Side-chain replacements in a minibinder for a Sphingobium integron gene cassette protein

The target is an integron gene cassette protein from Sphingobium, possibly a single domain of it.

Target sequence: MIISFIDERFELVDTDNFRELKLAATAPLPPRMLKDQLGRIDGDHVWVGEPWFLAQPCAESHEWVGLFRQMKEYASGMGWVDSSGAIRVHIETSHDESITG

Starting binder, the first reference: NPNANSSKQFGEGFLLFVQLKRRQYLVEKIKAAGGDKKKLEKVLAALRKFKKEIDAAAKKSSEMPELEKKMVPEVRKDYKKFVAEVKAELKKNQ

Here is the predicted structure of the unmutated complex.
């Protein structure tokens, strides 16, 4: 699943893909925008609280929430969950989003 | 190629676990809708195919990260319990 920046808002897309969890951007985002909408910045990562994920439209699905909690449990086992329960999300800035260019 | 697949964050054991959980949720829906035996038989047939994927992962689990080494045996155990559950549901009322 991917955190995307769309119309000045972060939203969760590709929500049925549990192979990855990242923030994808076509250009560097202002640190204030990441902090104000998502959470604490830590190098090329942002720590995103569970409440942000549970506020997404896909969280209306009991099945999605169950799978998300298992993904968080796996992330915790890898050291990708902090003491507040926030999940570490890699920020991937790609200038090559125009693959055909 | 900078857009090449460079971030497999979640291992094969976890992805097998997700596939198993999705089938468990599907069976919950089938049971809540009245337990259609044809649908349960389709799930059981899909589980026989899925066993091959689990067994293949178990065969190479020694090459996996420590977390994945633990997960593949747990997926295999949960698979056996779930197959038994689906078979028991098929026998309900007979």

Every structure and effect described here is a computed prediction, not a measurement.

1. Does replacing K with G at position 8, together with K to R at position 29, compromise binding? No, predicted binding strengthens, and this candidate becomes the reference. In the binder's N-terminal loop, K8 only grazes target R19, whereas G8 forms a backbone-to-backbone hydrogen bond with target L21, perhaps helped by glycine's flexibility. On binder helix 1, R29 keeps the salt bridge to target E63 and adds packing against it. Either replacement could be responsible.

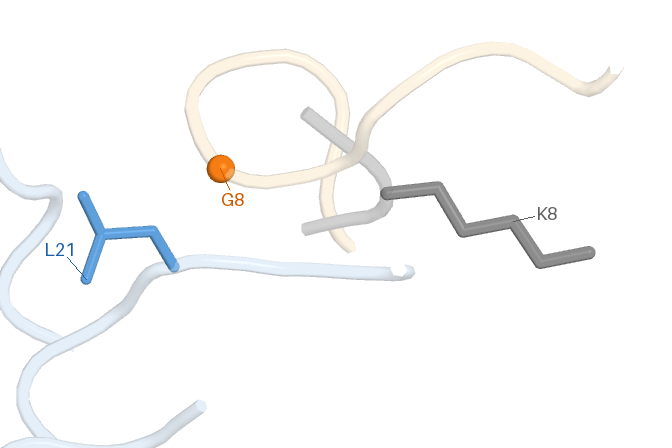
K to G at position 8 beside target L21, with the old binder overlaid on the new pose (old side chain gray, new orange, target residues blue). In every panel, a dashed line is a polar contact in that particular model; a bond that most other predictions lack is treated as absent in the text.

2. Would Y to M at position 25 and E to Q at position 68 be a gain or a loss for binding? A large predicted loss. In the reference, binder Y25 rests against target E63 and L67, while E68, on binder helix 3, hydrogen-bonds to target Y74. The candidate cannot be placed reliably on the target, so its contacts offer no explanation.

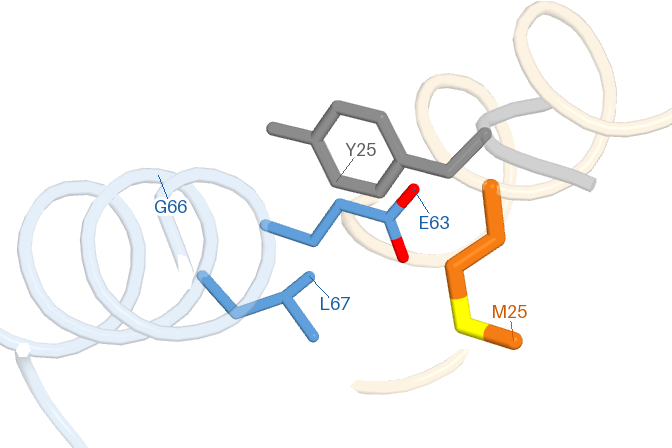
Y to M at position 25, overlaid on the reference pose near target E63, G66 and L67.

3. What happens to affinity with L to A at position 15 and F to W at position 17? Predicted affinity falls. These helix 1 positions still touch target R19 and Q70, respectively, and the binder's loop even gains hydrogen bonds to target R88 and E20. The contacts do not account for the decline.

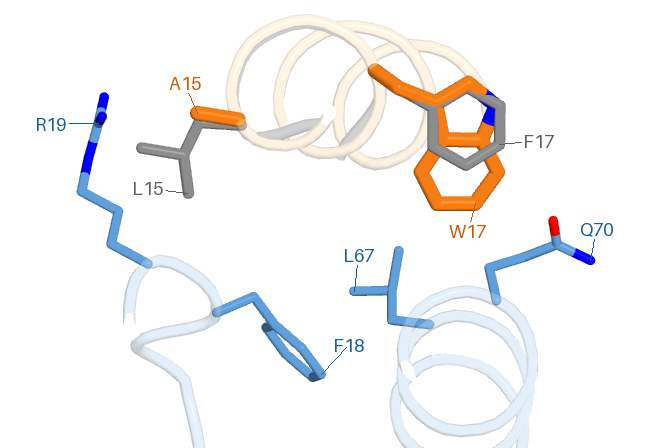
L to A at position 15 and F to W at position 17, with target F18, R19, L67 and Q70.

4. Do S to E at position 7 and F to P at position 17 strengthen or weaken the complex? They greatly weaken it in the prediction, leaving no dependable pose. In the reference, binder S7 only skims the target, while binder F17 lies against target Q70. Proline lacks the backbone NH that helices rely on, so a disrupted helix 1 is a plausible cause.

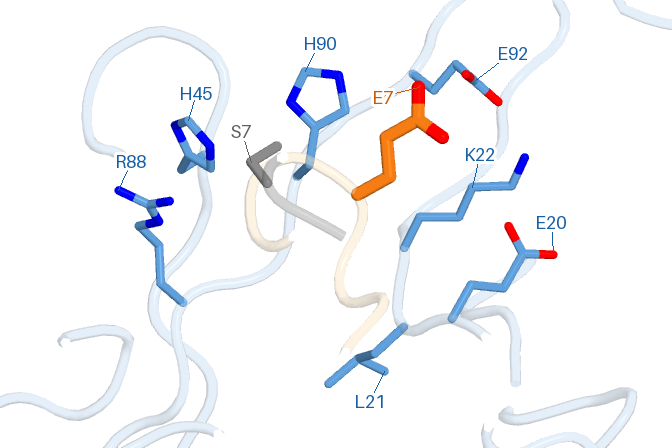
S to E at position 7, overlaid on the reference pose near target H45, R88 and H90.

5. How do S to E at position 7 and L to Q at position 15 affect the thermodynamic favourability of binding? It is predicted to go up, and both enter the reference. Binder E7 forms a salt bridge with target R88, hydrogen-bonds to target H45 and contacts target W80. Binder Q15 stays against target R19 and adds a hydrogen bond to the backbone of target F18, which leucine's side chain cannot make. With E7 tolerated here, proline looks the likelier problem in candidate 4.

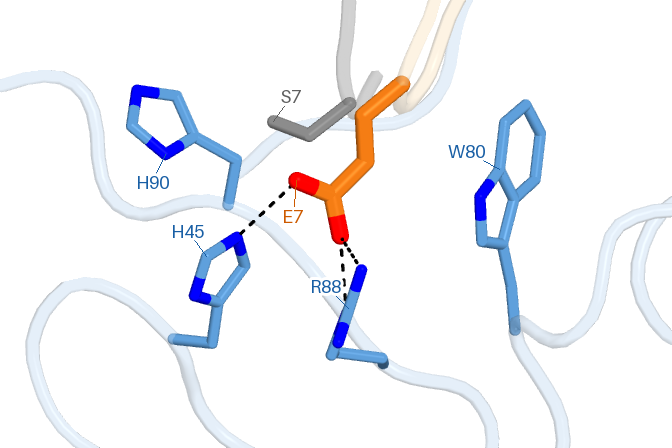
S to E at position 7, with target H45, W80, R88 and H90.

6. Is a candidate with K to I at position 21 and A to E at position 33 expected to keep, gain or lose binding? It is expected to lose a great deal. Binder I21 touches target L67 as lysine does, and position 33 makes no lasting contact either way. Elsewhere, binder Q15 loses its hydrogen bond, and binder E7 and E68 lose packing against target H45 and Y74, suggesting an indirect effect on the fit.

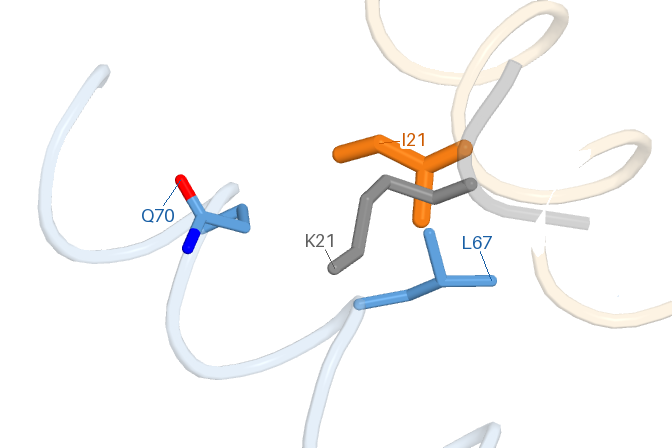
K to I at position 21, with target L67 and Q70.

7. Do S to P at position 6, P to A at position 65 and M to I at position 71 compromise binding? Yes, predicted binding suffers severely, and no reliable pose emerges. In the reference, binder loop residues S6 and P65 have little or no contact, while binder M71 leans on target Y74. Altered loop shapes or a β-branched side chain in helix 3 could each be responsible.

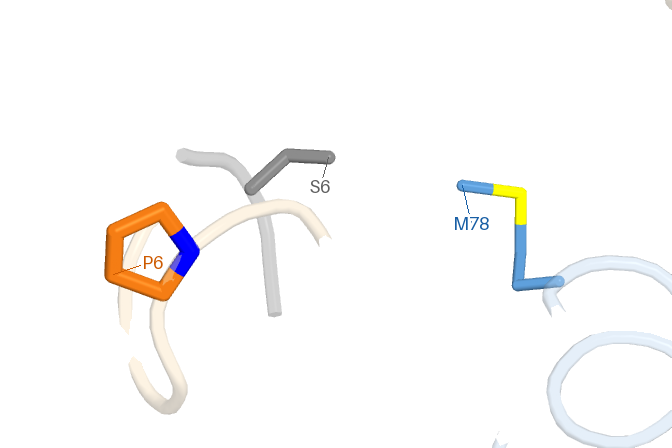
S to P at position 6, overlaid on the reference pose near target M78.

8. Would E to I at position 7 and M to S at position 71 be a gain or a loss? A large loss in modelled binding. Nonpolar I7 in the binder gives up the interactions with target H45 and R88, and the short binder S71 no longer reaches target Y74. Both losses may contribute.

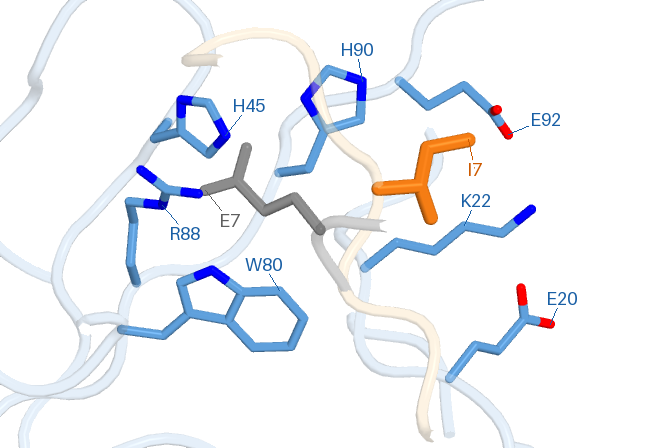
E to I at position 7, with target K22, H45, W80, R88 and H90.

9. What happens to affinity when S to M at position 6 and Q to Y at position 15 are introduced? Computed affinity falls. Binder M6 drops serine's faint contacts with target M78 and W80. Binder Y15 still meets target R19 but lacks the hydrogen bond to target F18, which suggests that glutamine's amide suits this site better than a ring.

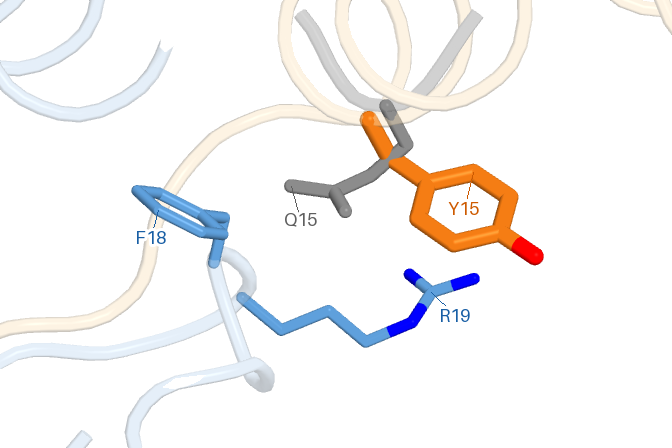
Q to Y at position 15, with target F18 and R19.

10. Do E to D at position 7 and L to K at position 67 strengthen or weaken the complex? Neither, as predicted binding is about level, so the reference stands. Binder D7 keeps the bonds to target H45 and R88, suggesting that the carboxylate matters more than its reach. Binder K67 stays against target M78 and trades contact with target Y74 for G77.

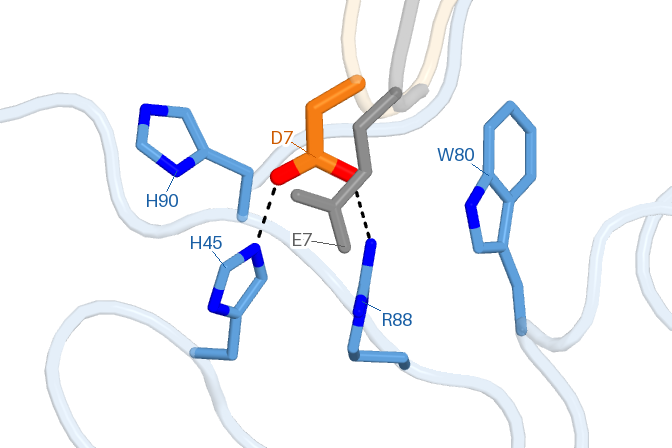
E to D at position 7, with target H45, W80, R88 and H90.

11. How is the favourability of binding affected by Y to F at position 25 and R to L at position 29? It is predicted to go down. Binder F25 keeps contact with target E63 but loses target L67. Binder L29 cannot form the salt bridge to target E63, so lost charge pairing is probably part of the cost.

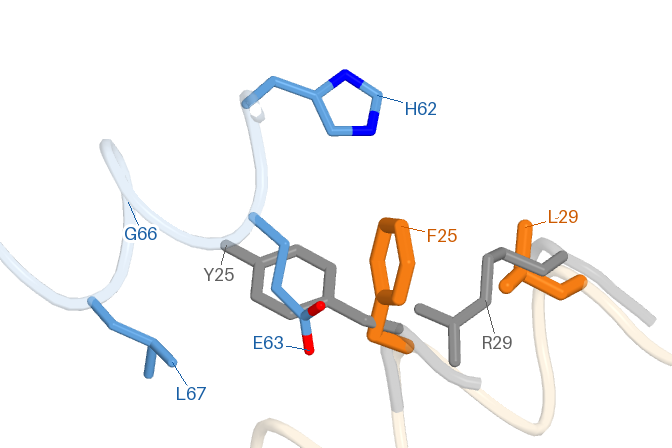
Y to F at position 25 and R to L at position 29, with target H62, E63, G66 and L67.

12. With Q to H at position 9, F to L at position 17 and E to D at position 68, should the binder keep, gain or lose binding? It is expected to gain, and all three join the reference. Binder H9 remains peripheral, L17 still meets target Q70, and D68 preserves the hydrogen bond to target Y74. Binder L67 regains contact with target G77, but such similar contacts do not clearly explain the improvement.

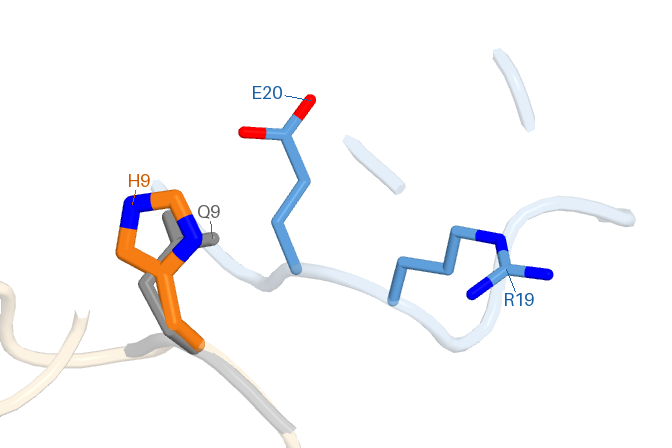
Q to H at position 9, with target R19 and E20.

13. Do F to D at position 14 and L to I at position 17 compromise binding? Yes, predicted binding is badly compromised, with no trustworthy pose. In the reference, binder F14 nestles against target Q70, M71 and Y74, and binder L17 also touches Q70. Burying a charge on this largely nonpolar patch is probably costly, though isoleucine may contribute.

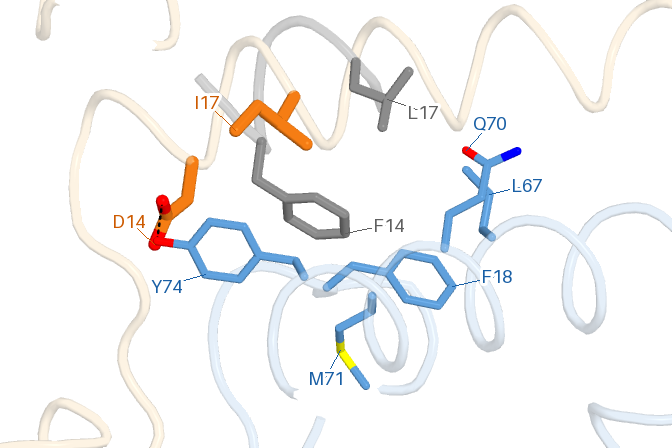
F to D at position 14 and L to I at position 17, with target Q70, M71 and Y74.

14. Would F to G at position 14 and R to K at position 29 be a gain or a loss? A large predicted loss, leaving the binder's placement uncertain. Binder K29 pairs with target E63 in the starting design, so suspicion falls on glycine, which removes the ring beside target M71 and Y74 and tends to destabilise helices.

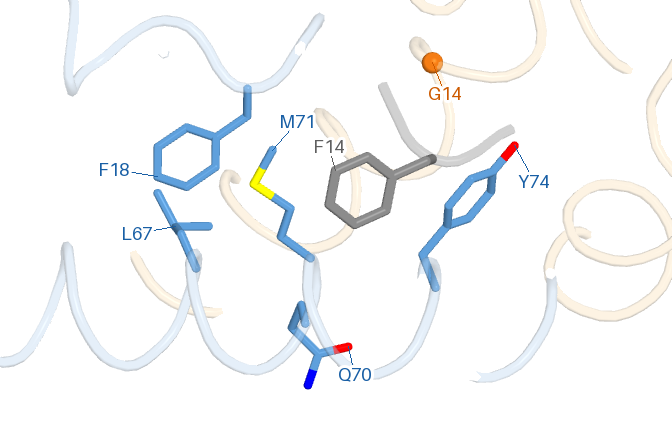
F to G at position 14, overlaid on the reference pose near target Q70, M71 and Y74.

15. What happens to affinity with F to E at position 10 and L to Y at position 17? Predicted affinity falls steeply, and no pose is convincing. In the reference, binder F10 sits among target R19, E20, L21, M71, Y74 and W80, its backbone hydrogen-bonded to that of R19. Glutamate probably suits this pocket poorly, although the bulkier tyrosine near target Q70 could also matter.

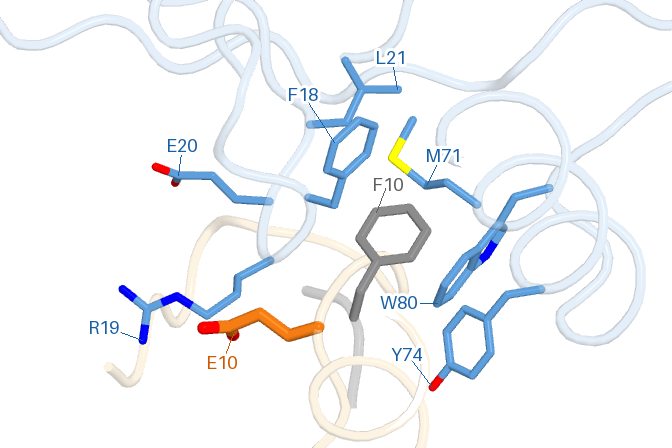
F to E at position 10, with target R19, L21, M71, Y74 and W80.

16. Do F to I at position 10 and Y to K at position 25 strengthen or weaken the complex? They weaken the modelled complex greatly, leaving its geometry unresolved. Isoleucine is hydrophobic but may not fill the pocket by target Y74 and W80 as a flat ring does. Lysine also removes the ring lying on target E63 and L67, so the effects cannot be separated.

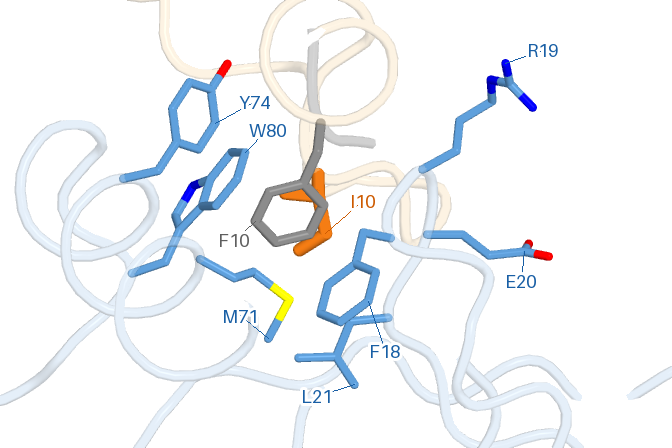
F to I at position 10, with target R19, L21, M71, Y74 and W80.

17. How do H to Q at position 9, R to W at position 22 and L to V at position 67 affect the favourability of binding? Computed favourability goes down. Binder Q9 stays peripheral, and binder V67 retains leucine's contacts. Binder W22 lies against target D16 and L67 but loses arginine's hydrogen bond to the D16 backbone, a possible cause. Binder R29 also loses packing against target E63.

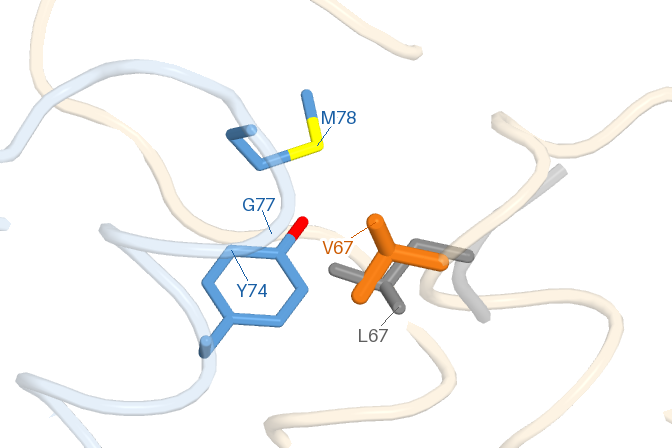
L to V at position 67, with target Y74, G77 and M78.

18. Is a candidate with F to R at position 14 and E to R at position 28 likely to keep, gain or lose binding? It is predicted to lose heavily, without a credible pose. Binder E28 only brushes target H62 in the reference, so the likelier cause is exchanging binder F14 for a charged side chain beside target M71 and Y74.

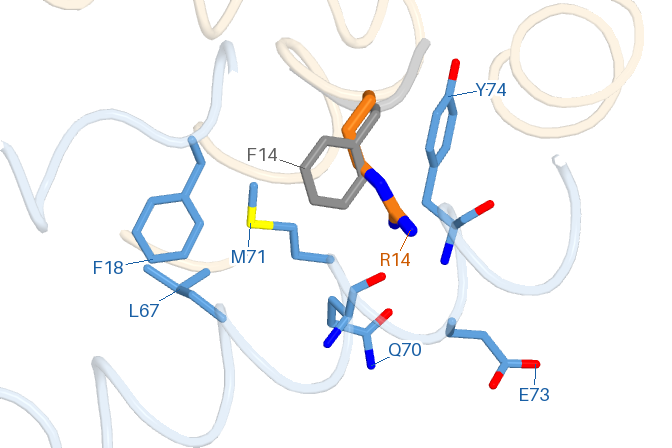
F to R at position 14, overlaid on the reference pose near target Q70, M71 and Y74.

The best design overall is candidate 12, which also carries the replacements from candidates 1 and 5 and is predicted to bind far better than the start.

Final sequence: NPNANSEGHFGEGFQLLVQLKRRQYLVERIKAAGGDKKKLEKVLAALRKFKKEIDAAAKKSSEMPELDKKMVPEVRKDYKKFVAEVKAELKKNQ

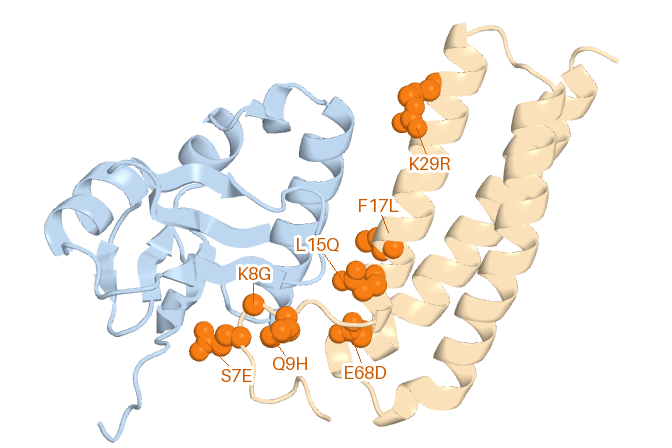
The whole final complex, with the target pale blue, the binder pale orange and side chains that differ from the start as orange spheres.

The predictions favour phenylalanine at binder positions 10 and 14, against the target surface around M71 and Y74. Every candidate replacing either fares far worse, though each also carries another replacement. In the binder's loop, they favour an acid at position 7 for target H45 and R88, and glycine at 8 beside the backbone of target L21.

Along binder helix 1, the favoured design has Q15 and R22 hydrogen-bonding to the target backbone, L17, K21 and Y25 lying against the target helix, and a positive charge at 29 for target E63. On binder helix 3, hydrophobic L67 and M71 and an acid at 68 all engage target Y74. The predictions argue against proline within helix 1, small or charged residues in place of the two phenylalanines, and nonpolar residues in place of the salt-bridging side chains at binder positions 7 and 29.